# Changing a minibinder against a bacterial Cof hydrolase

The target is a bacterial Cof-subfamily protein from subfamily IIB of the haloacid dehalogenase (HAD) superfamily.

Target sequence: MSGKRAIRLLLADVDGTLVTSEKVLTEAAKRAVRDLDDAGITFAITSGRPPRGMAMLVTPLALRTPIAAFNGGILVKPDLSVIEAHFLPPKVAEHTLQFLIDRGADVWVYTEDEWLIRNSRAPHVERETNTVKFGPKVVSSFTADHLSHAAKIVGVSDNSKLITDSERALADDLGRNASVAHSQPYYLDITPSEANKGSVVKTLSRLLGIPAAEIATIGDMPNDIPMFNESGYSIAMGQASDDVKIKADAVTDSNENDGFAKAVSRYVLAQTGMQVRDRASEDKI

Starting binder, the first reference: DRYRAFRRVVYRVADRAVRSDSEAGRDFLRIAARQLNILRELERRLDRRDDGDEERRERIFDDALDRIEEPFYRAAETFSDSVAEAQQ

This is the structural model for those sequences.
Amino acid sequence: MSGKRAIRLLLADVDGTLVTSEKVLTEAAKRAVRDLDDAGITFAITSGRPPRGMAMLVTPLALRTPIAAFNGGILVKPDLSVIEAHFLPPKVAEHTLQFLIDRGADVWVYTEDEWLIRNSRAPHVERETNTVKFGPKVVSSFTADHLSHAAKIVGVSDNSKLITDSERALADDLGRNASVAHSQPYYLDITPSEANKGSVVKTLSRLLGIPAAEIATIGDMPNDIPMFNESGYSIAMGQASDDVKIKADAVTDSNENDGFAKAVSRYVLAQTGMQVRDRASEDKI
Amino acid sequence: DRYRAFRRVVYRVADRAVRSDSEAGRDFLRIAARQLNILRELERRLDRRDDGDEERRERIFDDALDRIEEPFYRAAETFSDSVAEAQQ
Repeated sequence: MSGKRAIRLLLADVDGTLVTSEKVLTEAAKRAVRDLDDAGITFAITSGRPPRGMAMLVTPLALRTPIAAFNGGILVKPDLSVIEAHFLPPKVAEHTLQFLIDRGADVWVYTEDEWLIRNSRAPHVERETNTVKFGPKVVSSFTADHLSHAAKIVGVSDNSKLITDSERALADDLGRNASVAHSQPYYLDITPSEANKGSVVKTLSRLLGIPAAEIATIGDMPNDIPMFNESGYSIAMGQASDDVKIKADAVTDSNENDGFAKAVSRYVLAQTGMQVRDRASEDKI
Repeated sequence: DRYRAFRRVVYRVADRAVRSDSEAGRDFLRIAARQLNILRELERRLDRRDDGDEERRERIFDDALDRIEEPFYRAAETFSDSVAEAQQ
């Protein structure tokens, strides 16, 4: 059996992990983050959300670490100033835009600080507004400047076959120049190849000087598996699919039953307390 | 060690099961996830109660692994058989 690990950083996904399905940050979750701070364990968050869509978490959690937005495509300080950014190459962004328009999808362009749309009455705009807690900017067209700062392009359609067919065709067109995947039956996401949660672990390890083996990760979806693989200890949420649970070192309760807070207590803080007690015993001489 | 070898087999079969998008594959994933969680909970419990008796701890864990392997191999065989039938 492997030896005990000293966890120095917990990296948490937001949706499905840190918040409930109603996007509520519970008192138990807030207490758990304070308990990490009291134990000297660094806390960081990652999400597919844009930077502005994570701003509401900064004060309640007293975040002081880099925030990994767009699945690691953009890292920001708690004040949302950019530390590192990866954008789609402008030609890739232009091709993607035209491809989606030609197929009749609505298109959203996310820059580091704006969510750009062409039609405020299009499907799912209200749903996305409620998720990210800021409104879109309506533009008549996407300019070259917009497309040179595209952190994510989203194709939107209620026609799930259109989304699935477009995913296959666009992935073939773009190859390694972008990641193409649906995040919902009605959303097709096109992101820089560098935007993945495994790279967030590597980047935080470098920026904070904490070895990946001393980083714990917690999440609920298949796109969290890369950060499980890169970290020294991984935790799956109780509502995660079986393939996600298999890849984690532990499984906690669902996000509806304070699974995040329970995981902090059971799998992160217990190791810190043991290490502190061992040190005190050695000081008697 | 035995546990590391077992996990390696589980991960290999799980990757195939995900790619199959089949009921037999999903059944394997469900069983494998449950069995691994039982072993992981036992490992944590043994680590918290470390009394320095490594031989006892290893025996307890190996006994649990003996019980866990049979359901896993049955599920893996069922999944493997479904792949073979699809290729006929």

All structures and outcomes here are computed predictions, and no affinity has been measured.

## Trial 1: L29F and F61L

What happens if the binder takes L29F in helix 2 and F61L in helix 3? Predicted affinity falls sharply. In the reference, binder L29 rests against target D243 and I246, and binder F61 against target M1. The variant has no reliable placement on the target. A rigid ring may fit poorly where leucine sat, but either change could be responsible, and neither is kept.

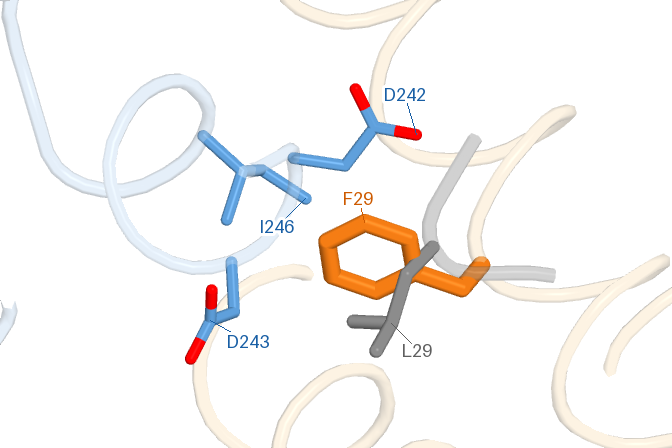
L29F near target D242, D243 and I246, with the old side chain gray, the new one orange and target residues blue. Here and below, any dashes link polar atoms that lie close in one sampled model; the description keeps to bonds found in a majority of the models.

## Trial 2: L29F and F61R

How does L29F fare alongside F61R? Again predicted affinity drops steeply, and the binding position is uncertain. Arginine puts a charge where binder F61 offered target M1 a nonpolar ring. L29F is common to both trials, but so is the loss of F61, so the cause stays open. The reference stands.

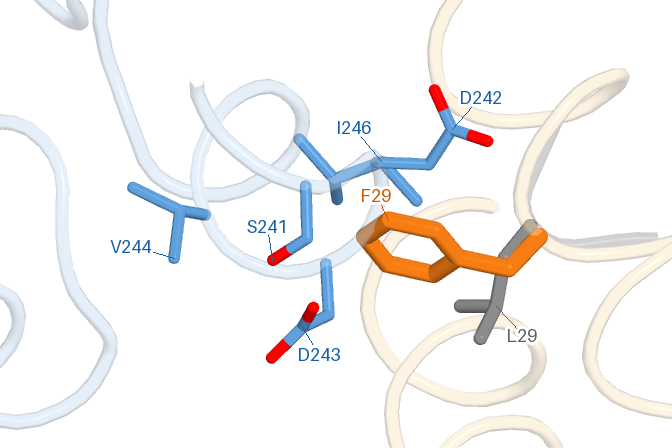
L29F laid onto the reference pose, near target S241, D242, D243, V244 and I246.

## Trial 3: E43K

What does a charge reversal in helix 2, E43K, do? Predicted affinity rises. Binder E43 lay against target M1, whereas the lysine holds no lasting contact, so the contacts don't explain the gain. A more positive charge might suit the region around target D249, but that is conjecture. This variant becomes the reference.

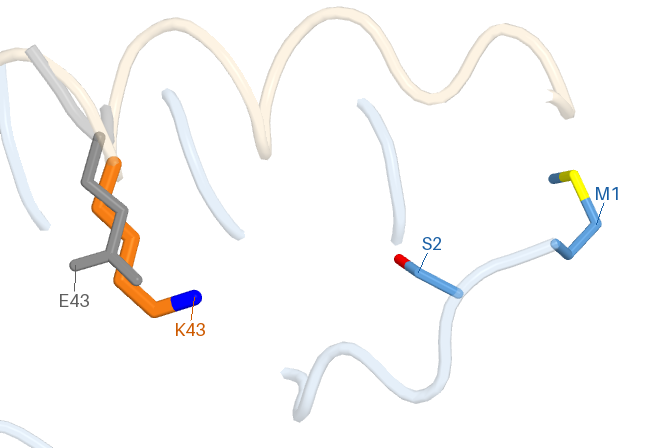
E43K beside target M1 and S2.

## Trial 4: L29R and R44T

And L29R with R44T, both in helix 2? The result is a large fall in predicted affinity, with no dependable pose. Arginine at binder position 29 might seem a partner for target D243, but the leucine it replaces also covers nonpolar target I246. Threonine is probably too short to reach target Y267 as binder R44 does. Both changes are dropped.

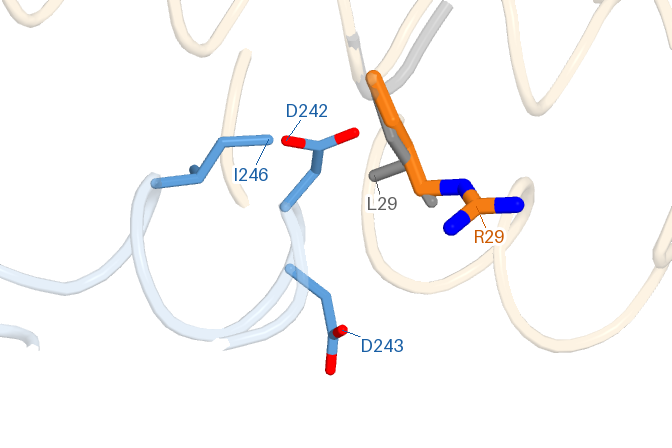
L29R laid onto the reference pose, near target D242, D243 and I246.

## Trial 5: A32G and R57I

What follows from A32G in helix 2 and R57I in helix 3? Predicted affinity falls a long way, and the variant cannot be placed with confidence. Binder A32 touches target I246, while binder R57 has no stable contact. Glycine removes a packing methyl group and tends to loosen helices, making it the likelier cause, though R57I could disturb the fold. The reference is unchanged.

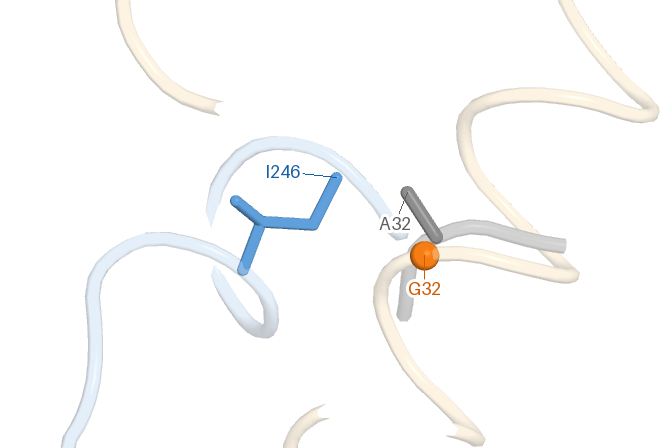
A32G laid onto the reference pose, beside target I246.

## Trial 6: R7K and R44F

Which way do R7K in helix 1 and R44F in helix 2 move things? Predicted affinity rises. Binder K7 only grazes target D249, as the arginine did. Binder F44 keeps the contact with target Y267 and adds target R266. An aromatic ring can lie against both tyrosine and arginine, and it removes a positive charge near the latter. That is plausible, but neither change is tested alone. Both enter the reference.

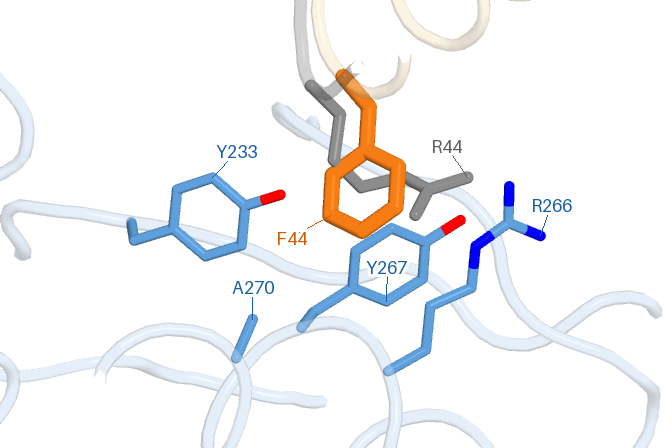
R44F with target Y233, R266, Y267 and A270.

## Trial 7: K7Y and D47Y

What about two tyrosines, K7Y and D47Y? Down goes predicted affinity, by a wide margin. Binder position 7 trades its light touch on target D249 for equally faint ones on target I246 and A248. Binder Y47 forms a backbone hydrogen bond with target K4, which the aspartate only brushed. The binder also shifts, perhaps to accommodate the rings, and the new bond apparently does not compensate. Neither change is retained.

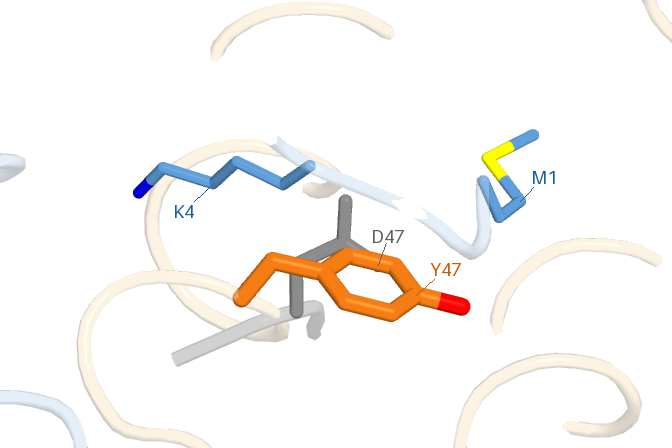
D47Y near target M1 and K4.

## Trial 8: A14I and L36I

How do A14I in helix 1 and L36I in helix 2 perform? Predicted affinity falls heavily. Binder I14 still meets target I246, but binder I36 hardly reaches it, unlike the leucine, and binder L29 and A32 lose it altogether. Isoleucine branches close to the backbone, so it may prop the helices away. Here shape seems to matter as well as hydrophobicity. The reference stays.

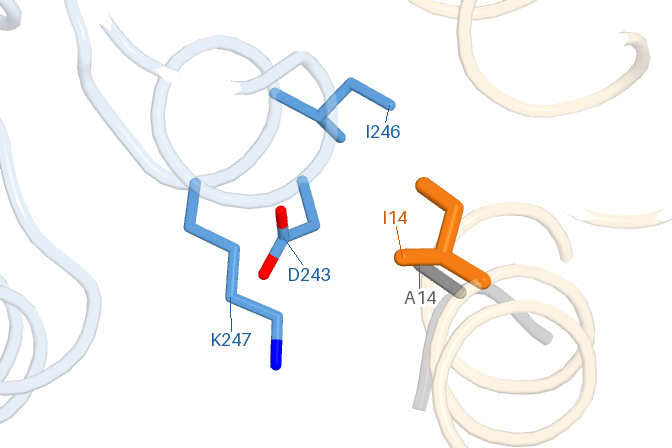
A14I among target D243, I246 and K247.

## Trial 9: A14M and E41D

What comes of pairing A14M with E41D in helix 2? There is a steep fall in predicted affinity, and no trustworthy pose emerges. Methionine may crowd target I246, which binder A14 touches. Binder E41 forms a salt bridge with target R266 and a hydrogen bond with target Y267, and aspartate, one carbon shorter, may not reach them. Both changes are discarded.

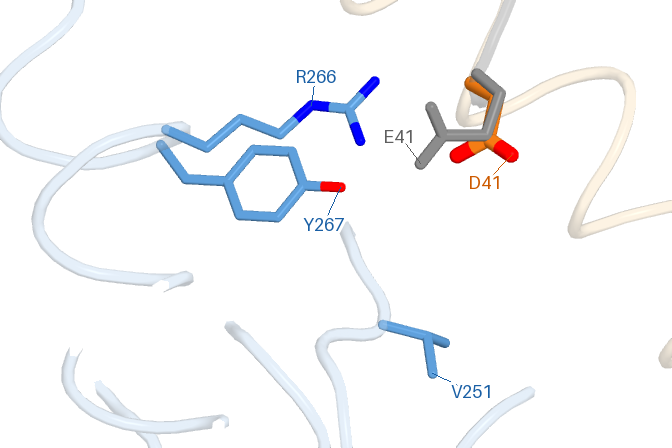
E41D laid onto the reference pose, near target V251, R266 and Y267.

## Trial 10: L36R and F44L

Where do L36R and F44L lead? Predicted affinity sinks far below the reference's, and the binder's placement becomes unclear. Arginine brings a charge where binder L36 packed against target I246, while leucine lacks the flat face that binder F44 presents to target R266 and Y267. Either could be costly, and neither goes forward.

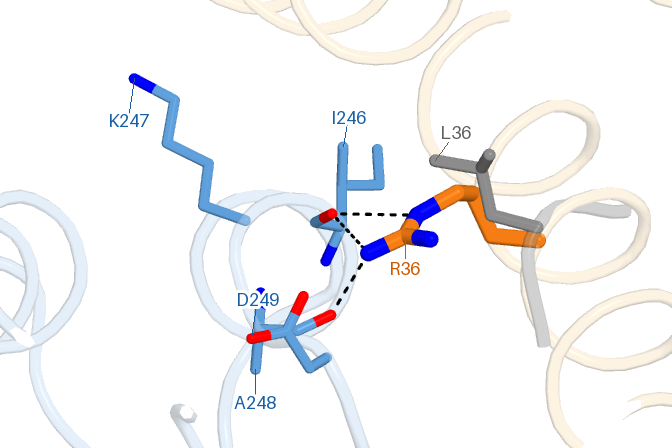
L36R near target I246, K247, A248 and D249.

## Trial 11: V18T and A32K

What if V18T in helix 1 accompanies A32K? Predicted affinity falls markedly. Binder V18 and A32 sat against target D243 and I246 respectively, and their more polar replacements only skim them. Binder Y11 loses target I246, while binder V10 gains it and binder R30 settles on target D242. The long lysine may force this rearrangement, though threonine could contribute. The reference holds.

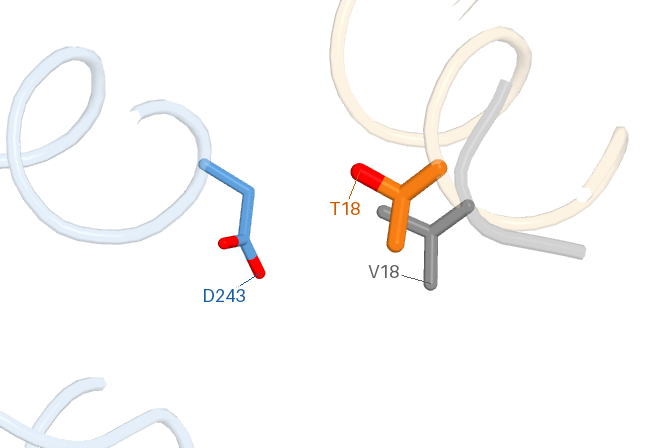
V18T beside target D243.

## Trial 12: A14V and R30H

How does the binder respond to A14V with R30H in helix 2? Predicted affinity falls, though less than with the other replacements of A14. Binder V14 keeps target I246 and adds target D243, but binder L29 loses both and binder A32 loses I246. Binder position 30 only grazes target D242, before and after. Even valine may be bulky enough to push helix 2 away. The pair is set aside.

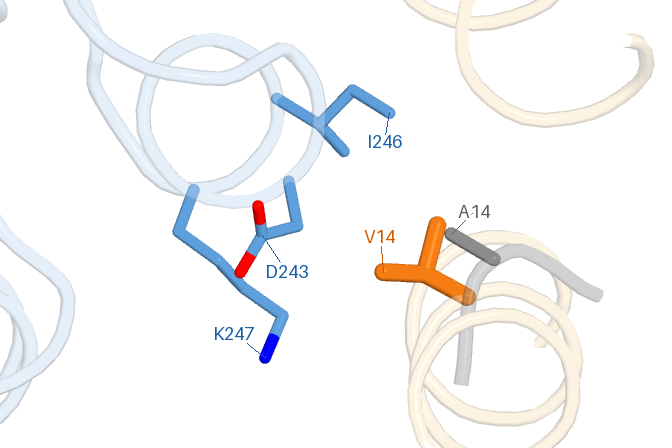
A14V among target D243, I246 and K247.

## Trial 13: D47T

What does D47T do by itself? Predicted affinity stays about level. A faint contact with target K4 gives way to one with target M274, the binder shifts, and binder F44 also reaches M274. Aspartate thus seems dispensable at this peripheral position, although threonine offers no clear advantage. The reference keeps D47.

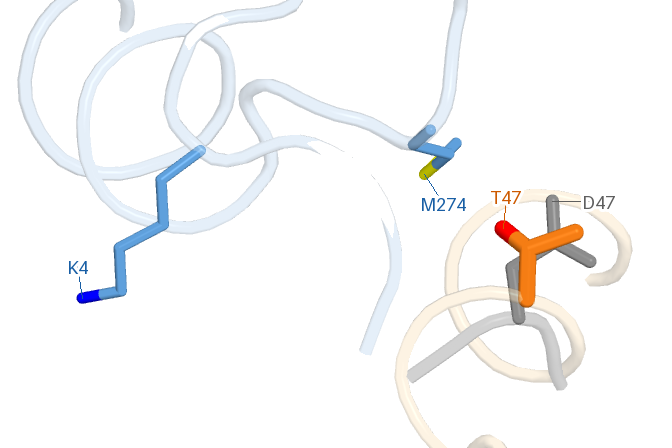
D47T with target K4 and M274.

## Trial 14: Y11G and R40Q

What is the effect of Y11G in helix 1 with R40Q in helix 2? Predicted affinity rises. Binder Y11 lay against target I246 and K247, whereas glycine just brushes K247. Binder Q40 keeps the arginine's hydrogen bond to the target A248 backbone and its packing on target D249, but gives up the bonds to the target K245 and I246 backbone. Binder L29 also loses target I246. These losses don't explain the gain, though smaller side chains may let the helices seat more comfortably. Both changes join the reference.

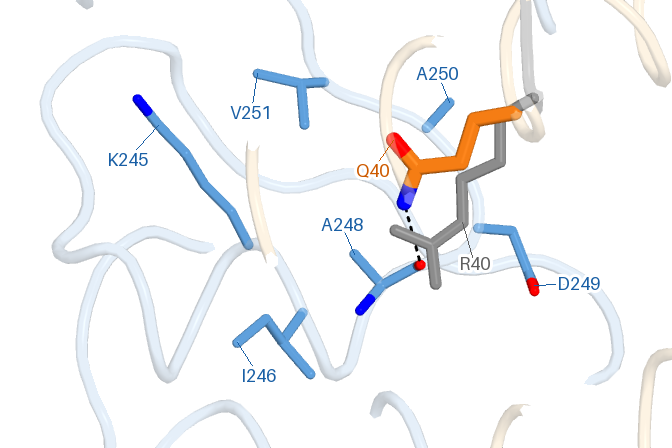
R40Q with target K245, I246, A248, D249, A250 and V251.

## Trial 15: K7A and A32F

How do K7A and A32F fare together? Predicted affinity falls sharply, and no convincing pose remains. In the reference, binder K7 now forms a salt bridge with target D249, which alanine cannot make. Phenylalanine probably overfills the space between binder position 32 and target I246. Neither change is adopted.

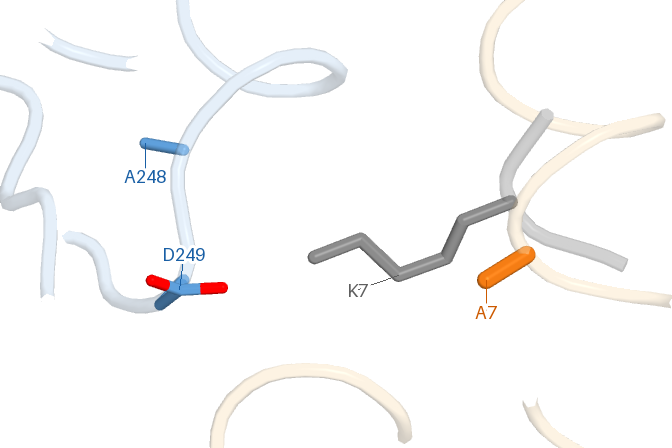
K7A laid onto the reference pose, near target A248 and D249.

## What this target wants

The best design comes from trial 14 and carries R7K, Y11G, R40Q, E43K and R44F. Its predicted affinity is far above that of the starting binder, and its interface is modelled with confidence.

Final sequence: DRYRAFKRVVGRVADRAVRSDSEAGRDFLRIAARQLNILQELKFRLDRRDDGDEERRERIFDDALDRIEEPFYRAAETFSDSVAEAQQ

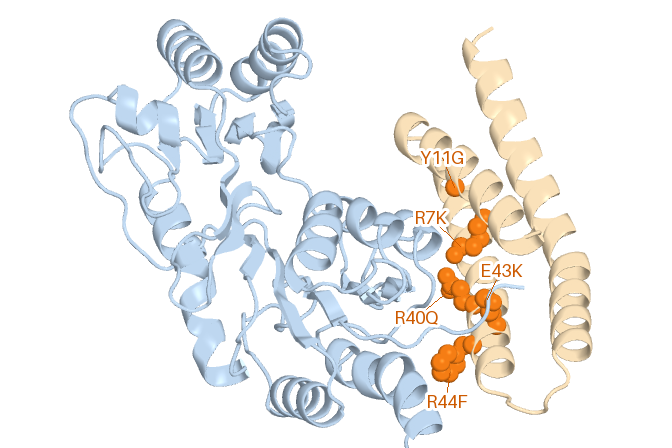
The final complex, with the target pale blue, the binder pale orange and side chains that differ from the start as orange spheres.

The predictions favor a close nonpolar cradle for target I246, built from binder A14, A32, A33 and L36. Beside it, binder V18 and L29 rest on target D243, and binder A33 on target D242. Around this core they favor complementary charges: binder K7 with target D249, binder D15 with target K247, and binder E41 with target R266, plus its hydrogen bond to target Y267. They also favor a hydrogen-bond donor, binder Q40, facing the target A248 backbone, and an aromatic binder F44 against target R266 and Y267. At the edges, binder D1 and R48 touch target M1 and M274, while binder K43 and G11 appear to need little direct contact.

The predictions argue against added bulk at binder position 14, departures from alanine at 32, and replacing the leucines at 29 and 36. All such changes came paired with another, so these are patterns rather than isolated effects. Preserving the fit around target I246 appears to matter more than adding contacts.